# Side-chain swaps in a minibinder against a polyprenyl synthetase family protein

A tryptophan flanked by arginines marks this site on a polyprenyl synthetase family protein from a Hyphomicrobiales bacterium. The binder has 67 residues, with four helices and a long acidic loop. All structures and binding effects here are predicted by computation; none comes from a laboratory measurement.

Target: MSGVVLSGATVAGQDFDAAKAEVRRAVEDFLAEVFIQQPDTEVVRAARYAVLGGGRRWRALVAVAAGRIFHHDALQLVLPAASGVELAHAASLVLDDLPSMDDASVRRGKPCTHRVFPAWAADMVPVFLVTLAYEISLDNPRVYAPARIKAALELSAAGLMMIRGQVHDMRQDRMAWQGKSSGWCSATG

Starting binder: DDDAEAIFEGLSRLRLPDIFERLRDLDDDDDDDDDDEDEELKDRVIEALRERPDGPEYVERFKKRFI

The two are predicted to dock like this:
């Protein structure tokens, strides 16, 4: 009986909700611990604000789900890399919101990072988060070194992809606004 | 070590950056669960997996092991 149900499509909705909640909790707990271990500086406070202030964690969810294609118990092995992808994603959002880019006011229902913290600190957050993403992906004792290198290469590819997407967005915005200033931001657009 | 190698070799074959690109315009800022957005996520992942050389197998495993 249970084996037939597990092979059937009728189980998917509740299993997905449980997996979504499990991954989100695991990523949030992992990232909270990562930030606890960082020195207490303006840049770290701004980065924590940007990362732990919300988000759906779609990219971590997809990374864990993809890992489960190859191993049923992938969560703990993938978790540092999946969390690193979320840090890189947050870095891109902070970057997009900066005054030199979209000059946004709100992100994830709260003031953008550069509206709460000194401009110099907010400017450093994207670099800090990308650097931290590589550190946690590479410093994974559950995974041997060649696999950690592959995880870092995947993170790099995702980052370059996000940059290419932003270049495209800025070109579209520049054409619409005749060159200067505020592009779109998910909060304004 | 063998499990981790299989996972990360497999993740490379899936080309996760391409999958993440398909998610770019999906709303990241909404904390409310929305069944329509969850289904959209699943559909986009399944569509991307189908495009891989071993697509039918990947889709089957994704459905069995995650949804």
């Amino acid at each position: 009986m249970s084996g037939v149900v597990l092979s059937g499509a009728t189980v998917a909705g509740q299993d997905f909700d449980a997996a979504k909640a499990e991954v989100r909790r695991a990523v949030e707990d992992f990232l909270a611990e990562v930030f606890i271990q960082q020195p207490d500086t303006e840049v770290v406070r701004a980065a924590r604000y940007a990362v732990l202030g919300g988000g759906r964690r779609w990219r971590a969810l997809v990374a864990v789900a993809a890992g489960r294609i190859f191993h049923h118990d992938a969560l703990q092995l993938v978790l540092p890399a999946a969390s690193g992808v979320e840090l890189a994603h947050a870095a891109s959002l902070v970057l997009d919101d900066l005054p030199s880019m979209d000059d946004a006011s709100v992100r994830r229902g709260k003031p953008c990072t550069h509206r709460v913290f000194p401009a110099w600190a907010a400017d450093m957050v994207p670099v800090f988060l990308v650097t931290l993403a590589y550190e946690i992906s590479l410093d994974n004792p559950r995974v041997y070194a060649p696999a950690r290198i592959k995880a870092a290469l995947e993170l790099s590819a995702a980052g370059l992809m996000m940059i290419r997407g932003q270049v495209h967005d800025m070109r579209q915005d520049r054409m619409a606004w005749q060159g200067k200033s505020s592009g779109w931001c998910s909060a304004t657009g | 070590d063998d499990d981790a190698e299989a996972i990360f070799e497999g993740l490379s074959r899936l080309r996760l950056p391409d999958i993440f690109e398909r998610l770019r315009d999906l709303d990241d800022d909404d904390d409310d669960d929305d069944d329509d957005e969850d289904e959209e996520l699943k559909d986009r992942v399944i569509e991307a997996l189908r495009e891989r050389p071993d697509g039918p197998e990947y889709v089957e495993r994704f459905k069995k092991r995650f949804i």

Each mutant makes one swap in the running best binder, initially the starting design, and is compared with it.

## R24L

Problem: Binder Arg24, in helix 2, forms a salt bridge with target Asp169. Is predicted binding worse or better with R24L?

Solution: Worse. Leucine only grazes target Arg59 and cannot pair with Asp169. Binder Ser12 also loses its hydrogen bond to target Glu154, so the cost may be spread around.

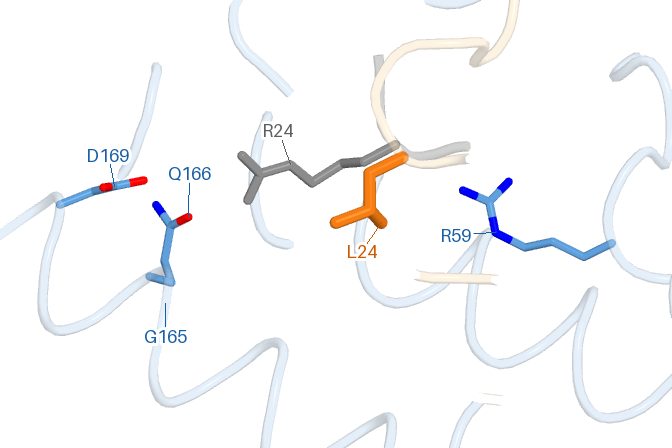
R24L near target Arg59 and Asp169, with the old side chain gray, the new one orange and target residues blue. These views use one predicted model apiece and draw its polar contacts as dashes; the description keeps to bonds found in a majority of the models.

## D30Q

Problem: Binder Asp30, in the acidic loop, brushes target Arg56. What would you expect D30Q to do to binding strength, if anything?

Solution: Probably nothing. Gln30 makes a backbone hydrogen bond to Arg56. Binder Arg24 trades target Asp169 for Thr188, suggesting that its salt bridge is replaceable.

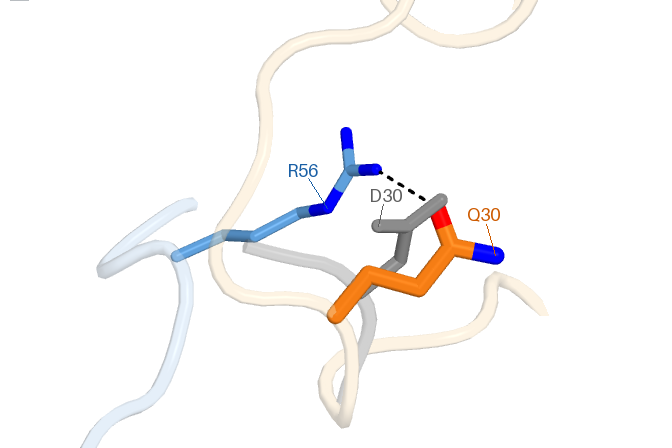
D30Q beside target Arg56.

## G10W

Problem: Binder Gly10, in helix 1, has slight contact with target Phe70. Comment on whether G10W favours or disfavours predicted binding.

Solution: It disfavours binding in the model. Tryptophan rests against Phe70, but helix 1 loses contacts with target His71, Val143 and Tyr144 while gaining Val78. The bulky ring probably nudges the helix aside.

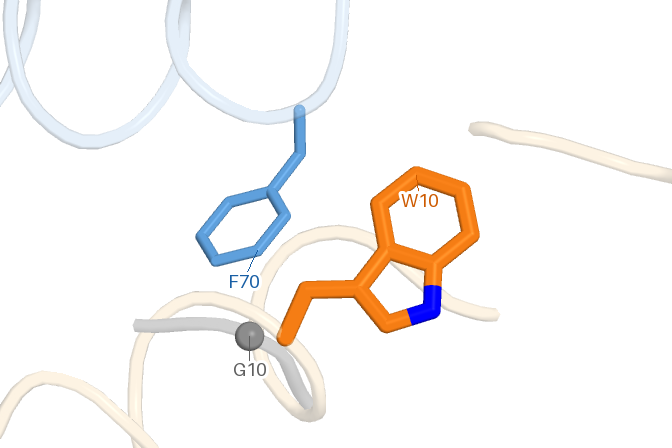
G10W beside target Phe70.

## D29E

Problem: Binder Asp29, in the loop, lies against target Arg108. Would D29E be a predicted gain or loss?

Solution: Neither one. The longer acid pairs with target Arg107 instead. With several arginines nearby, one partner may serve as well as another.

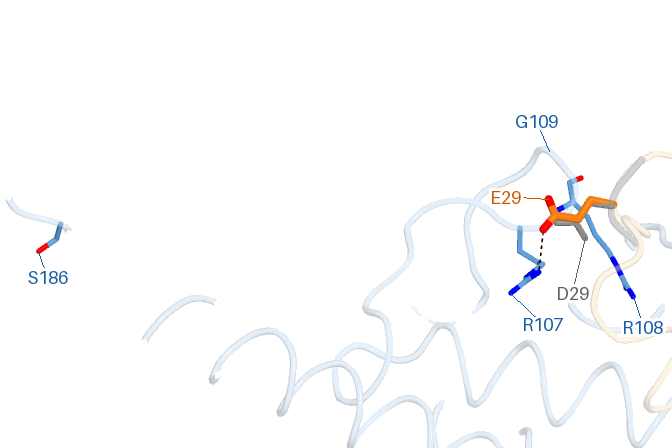
D29E near target Arg107 and Arg108.

## L41F

Problem: Binder Leu41, in helix 3, touches target Trp58. Is predicted binding worse or better with L41F?

Solution: Better. Phenylalanine keeps Trp58 and also reaches target Phe16, Leu61 and Val62, probably filling a hydrophobic hollow more completely. This mutant becomes the running best.

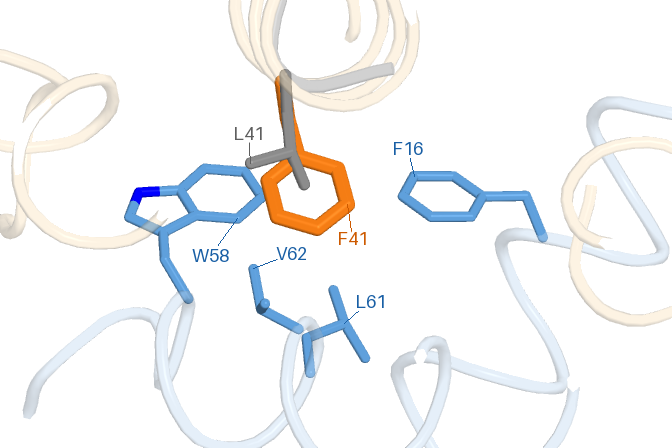
L41F among target Phe16, Trp58, Leu61 and Val62.

## F8Y

Problem: Binder Phe8, in helix 1, nestles among target Val78, Val143, Ala147 and Ala151. What effect on binding would you expect from F8Y?

Solution: Probably none. Tyrosine retains these contacts and hydrogen-bonds to the backbone of target Leu77. That bond may only repay the cost of taking a hydroxyl out of water.

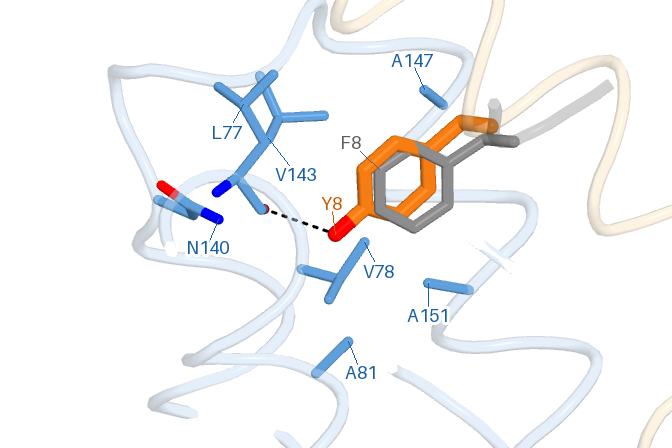
F8Y among target Leu77, Val78, Val143, Ala147 and Ala151.

## L23A

Problem: Binder Leu23, in helix 2, makes a backbone hydrogen bond to target Arg59. Does L23A favour or disfavour predicted binding?

Solution: It strongly disfavours binding in the model. Alanine only skims target Arg59 and Val62, and binder Arg24 now makes a backbone bond to Arg59. These contacts hardly explain so large a drop; leucine may support the binder's own fold.

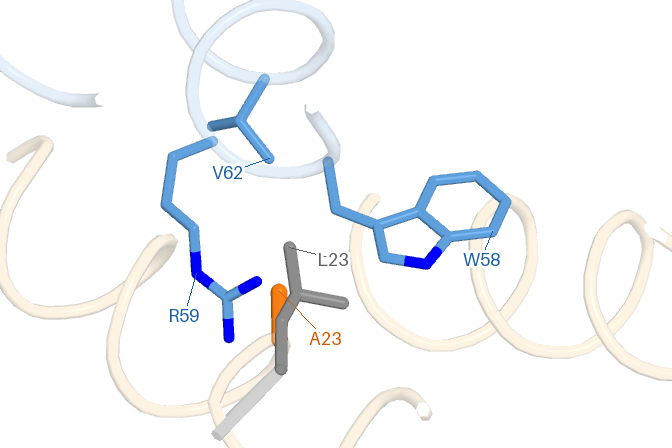
L23A near target Trp58, Arg59 and Val62.

## L11Q

Problem: Binder Leu11, in helix 1, sits against target Ala66. Would L11Q be a predicted gain or loss?

Solution: Neither. Glutamine keeps Ala66, adds target Gly67 and hydrogen-bonds to the backbone of target Ala63, which plausibly compensates for its polarity.

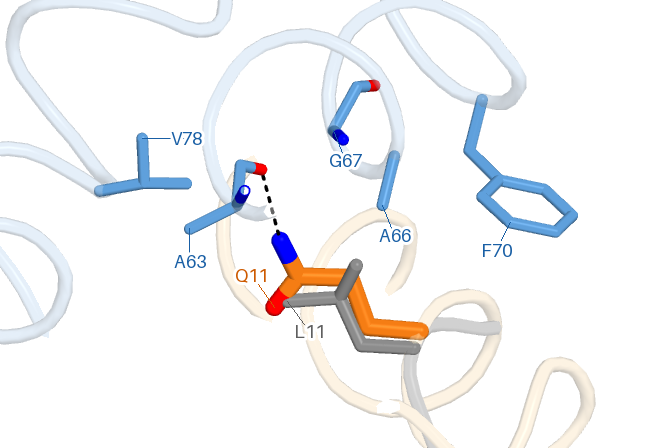
L11Q near target Ala63, Ala66 and Gly67.

## D3R

Problem: Binder Asp3, early in helix 1, hydrogen-bonds to target His71. Is predicted binding worse or better with D3R?

Solution: Neither; it is about the same. Arginine loses the hydrogen bond, lies along target His71 and Leu77, and forms a salt bridge with target Asp73. Tolerance of a reversed charge suggests an exposed position.

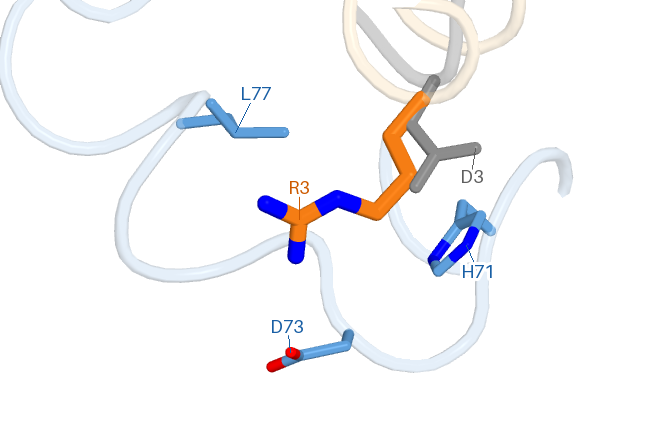
D3R near target His71, Asp73 and Leu77.

## E9D

Problem: Binder Glu9, in helix 1, leans on target Lys150 and forms a salt bridge with it. What would you expect E9D to do to binding?

Solution: Probably nothing. The shorter acid keeps the salt bridge, and the lost packing seems to matter little.

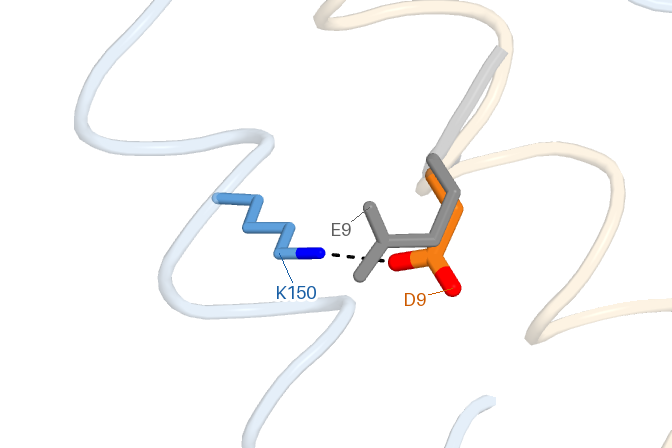
E9D beside target Lys150.

## Y58A

Problem: Binder Tyr58, in helix 4, covers target Ile69 and Phe70. Comment on whether Y58A favours or disfavours predicted binding.

Solution: It heavily disfavours binding in the model. Alanine still touches Ile69 but cannot reach Phe70. Removing the ring probably leaves a gap over this hydrophobic patch.

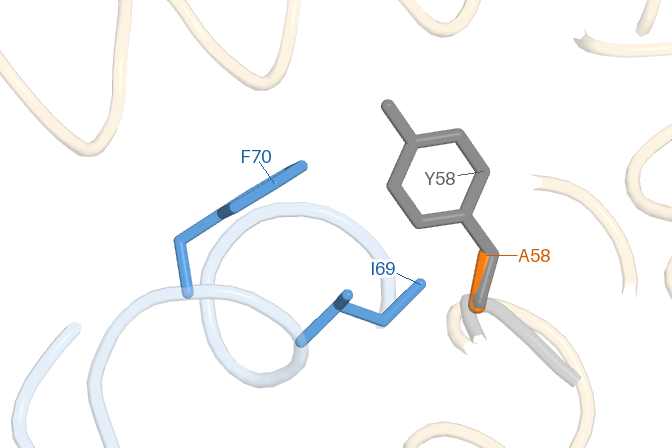
Y58A beside target Ile69 and Phe70.

## L26D

Problem: Binder Leu26, in the loop, rests on target Trp58. Would L26D be a predicted gain or loss?

Solution: A loss. Aspartate leaves Trp58, gaining a hydrogen bond to target His89 and a salt bridge with target Arg108, but approaching the like-charged target Glu86. The polar contacts apparently cannot replace leucine's fit against the ring.

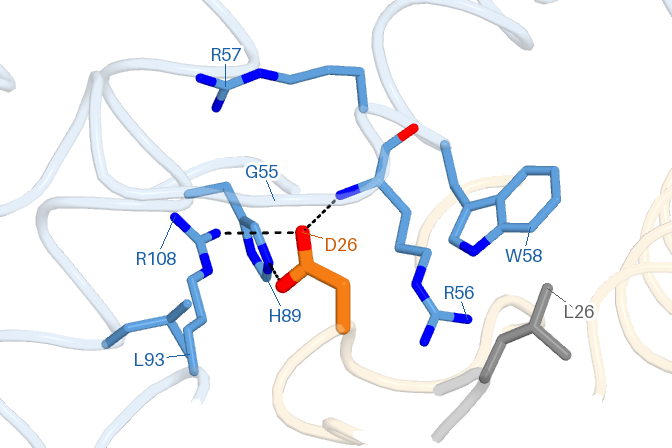
L26D near target Trp58, His89 and Arg108, with the old binder laid onto the new pose.

## I7V

Problem: Binder Ile7, in helix 1, contacts target His71, Ala74 and Leu77. Is predicted binding worse or better with I7V?

Solution: Neither; it is essentially unchanged. The smaller valine keeps only His71, so the other contacts seem to contribute little.

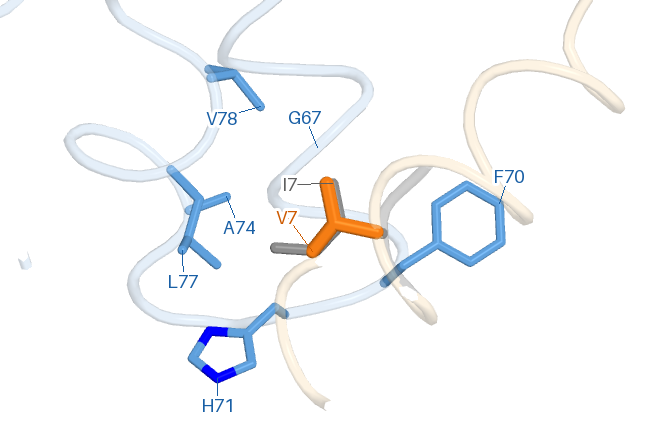
I7V near target His71, Ala74 and Leu77.

## E5Q

Problem: Binder Glu5, in helix 1, hydrogen-bonds to target Tyr144. What, if anything, would you expect E5Q to do to binding?

Solution: Probably nothing. Glutamine keeps the hydrogen bond and lies against the ring, so the charge appears unnecessary.

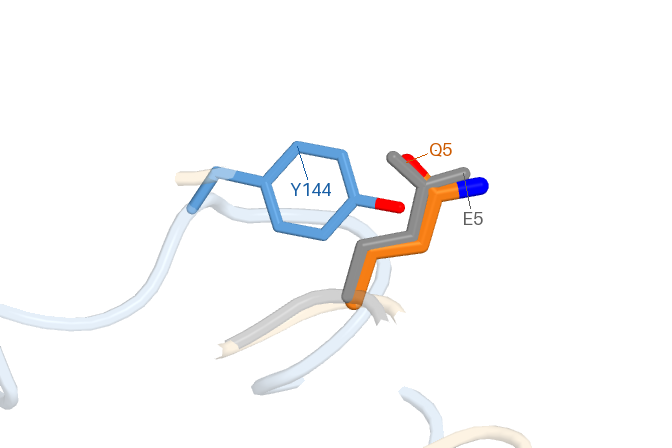
E5Q beside target Tyr144.

## I67F

Problem: Ile67, the binder's last residue, sits against target Phe16. Does I67F favour or disfavour predicted binding?

Solution: It disfavours binding in the model. The new ring makes only glancing contact with target Ala12, Gly13, Asp15 and Phe16. Binder Arg65 and Phe66 also lose packing, suggesting that the tail fits less snugly.

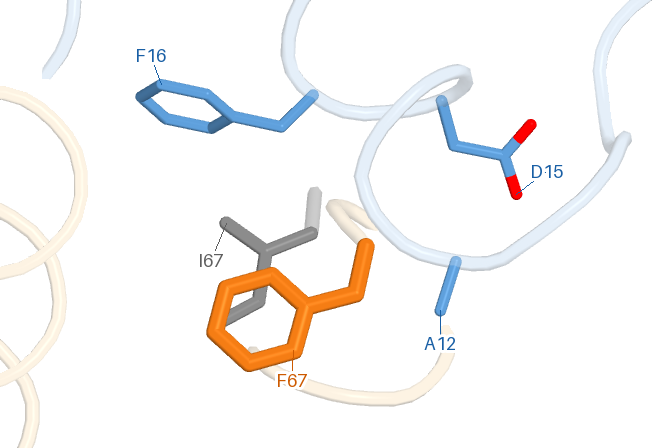
I67F near target Ala12, Asp15 and Phe16.

## D3Y

Problem: The running best still has Asp3 hydrogen-bonded to target His71. Would D3Y be a predicted gain or loss?

Solution: Neither one. Tyrosine gives up the hydrogen bond and lies against target His71 and Leu77. Acid, base and aromatic fare alike, consistent with an undemanding edge position.

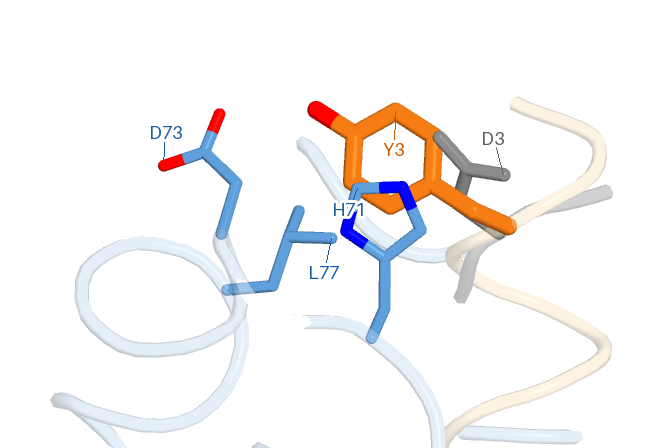
D3Y near target His71, Asp73 and Leu77.

## D27P

Problem: Binder Asp27, in the loop, makes a backbone hydrogen bond to target Trp58. Is predicted binding worse or better with D27P?

Solution: Better. Proline keeps that bond, and binder Asp38 loses a salt bridge with target Arg56. No new contact explains the gain; proline may stiffen the loop in its bound shape. This mutant, which also carries L41F, becomes the running best.

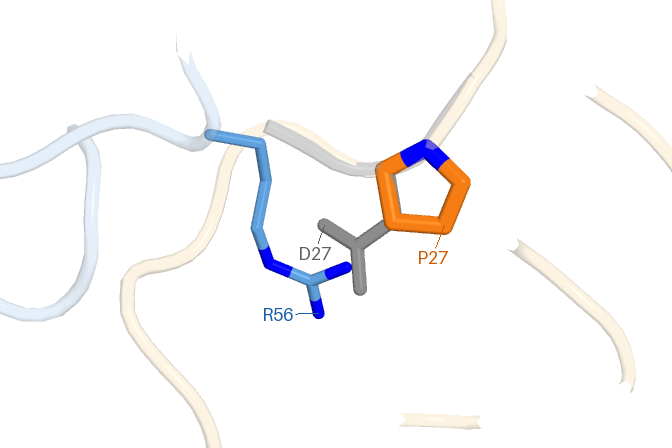
D27P near target Arg56.

## L26V

Problem: Binder Leu26, now next to Pro27, still rests on target Trp58. What would you expect L26V to do to binding strength?

Solution: Probably weaken it. Valine still touches Trp58, but binder Leu16 loses target Ala66 and, as with L26D, binder Arg24 loses target Asp169. Both replacements are shorter than leucine, whose reach may help seat helix 2.

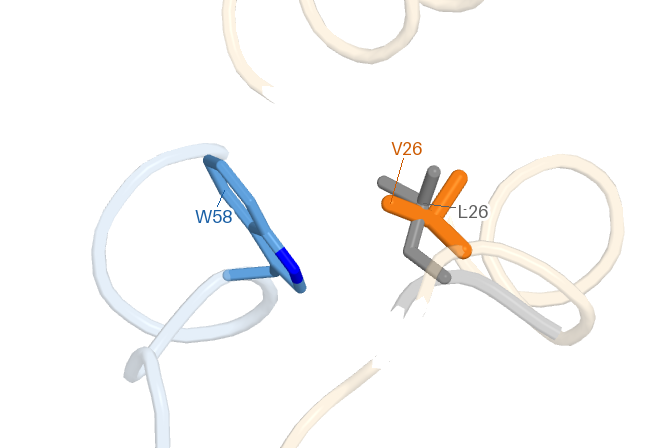
L26V beside target Trp58.

## What this target wants

The overall best design carries L41F and D27P. It is predicted to bind far better than the start, and its interface is modelled with confidence.

Final binder: DDDAEAIFEGLSRLRLPDIFERLRDLPDDDDDDDDDEDEEFKDRVIEALRERPDGPEYVERFKKRFI

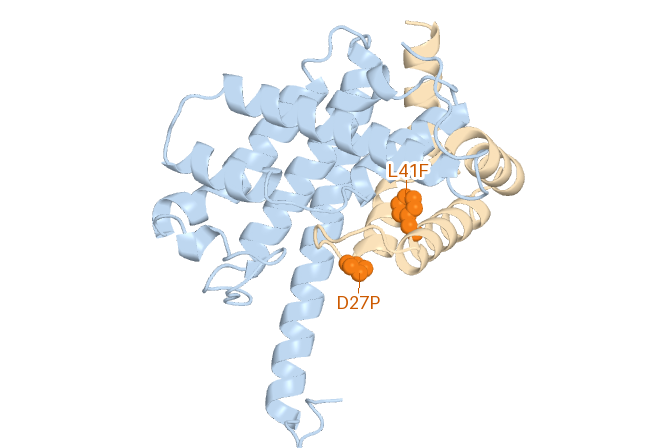
The final complex, with the target pale blue, the binder pale orange and the side chains that differ from the start as orange spheres.

The predictions favour well-fitted hydrophobic side chains around target Trp58: on the binder, phenylalanine at 41 and leucine at 26, with proline at 27. They also favour keeping binder Tyr58 over target Ile69 and Phe70, Ile67 against target Phe16, and Leu23 and Arg24 in helix 2.

Binder positions 3, 5, 7, 8, 9, 11, 29 and 30 tolerate the swaps tried, and extra hydrogen bonds or salt bridges there bring no clear predicted benefit. The changes to avoid are shrinking binder residues 23, 26 or 58, replacing Arg24 with leucine, and placing bulky rings at 10 or 67.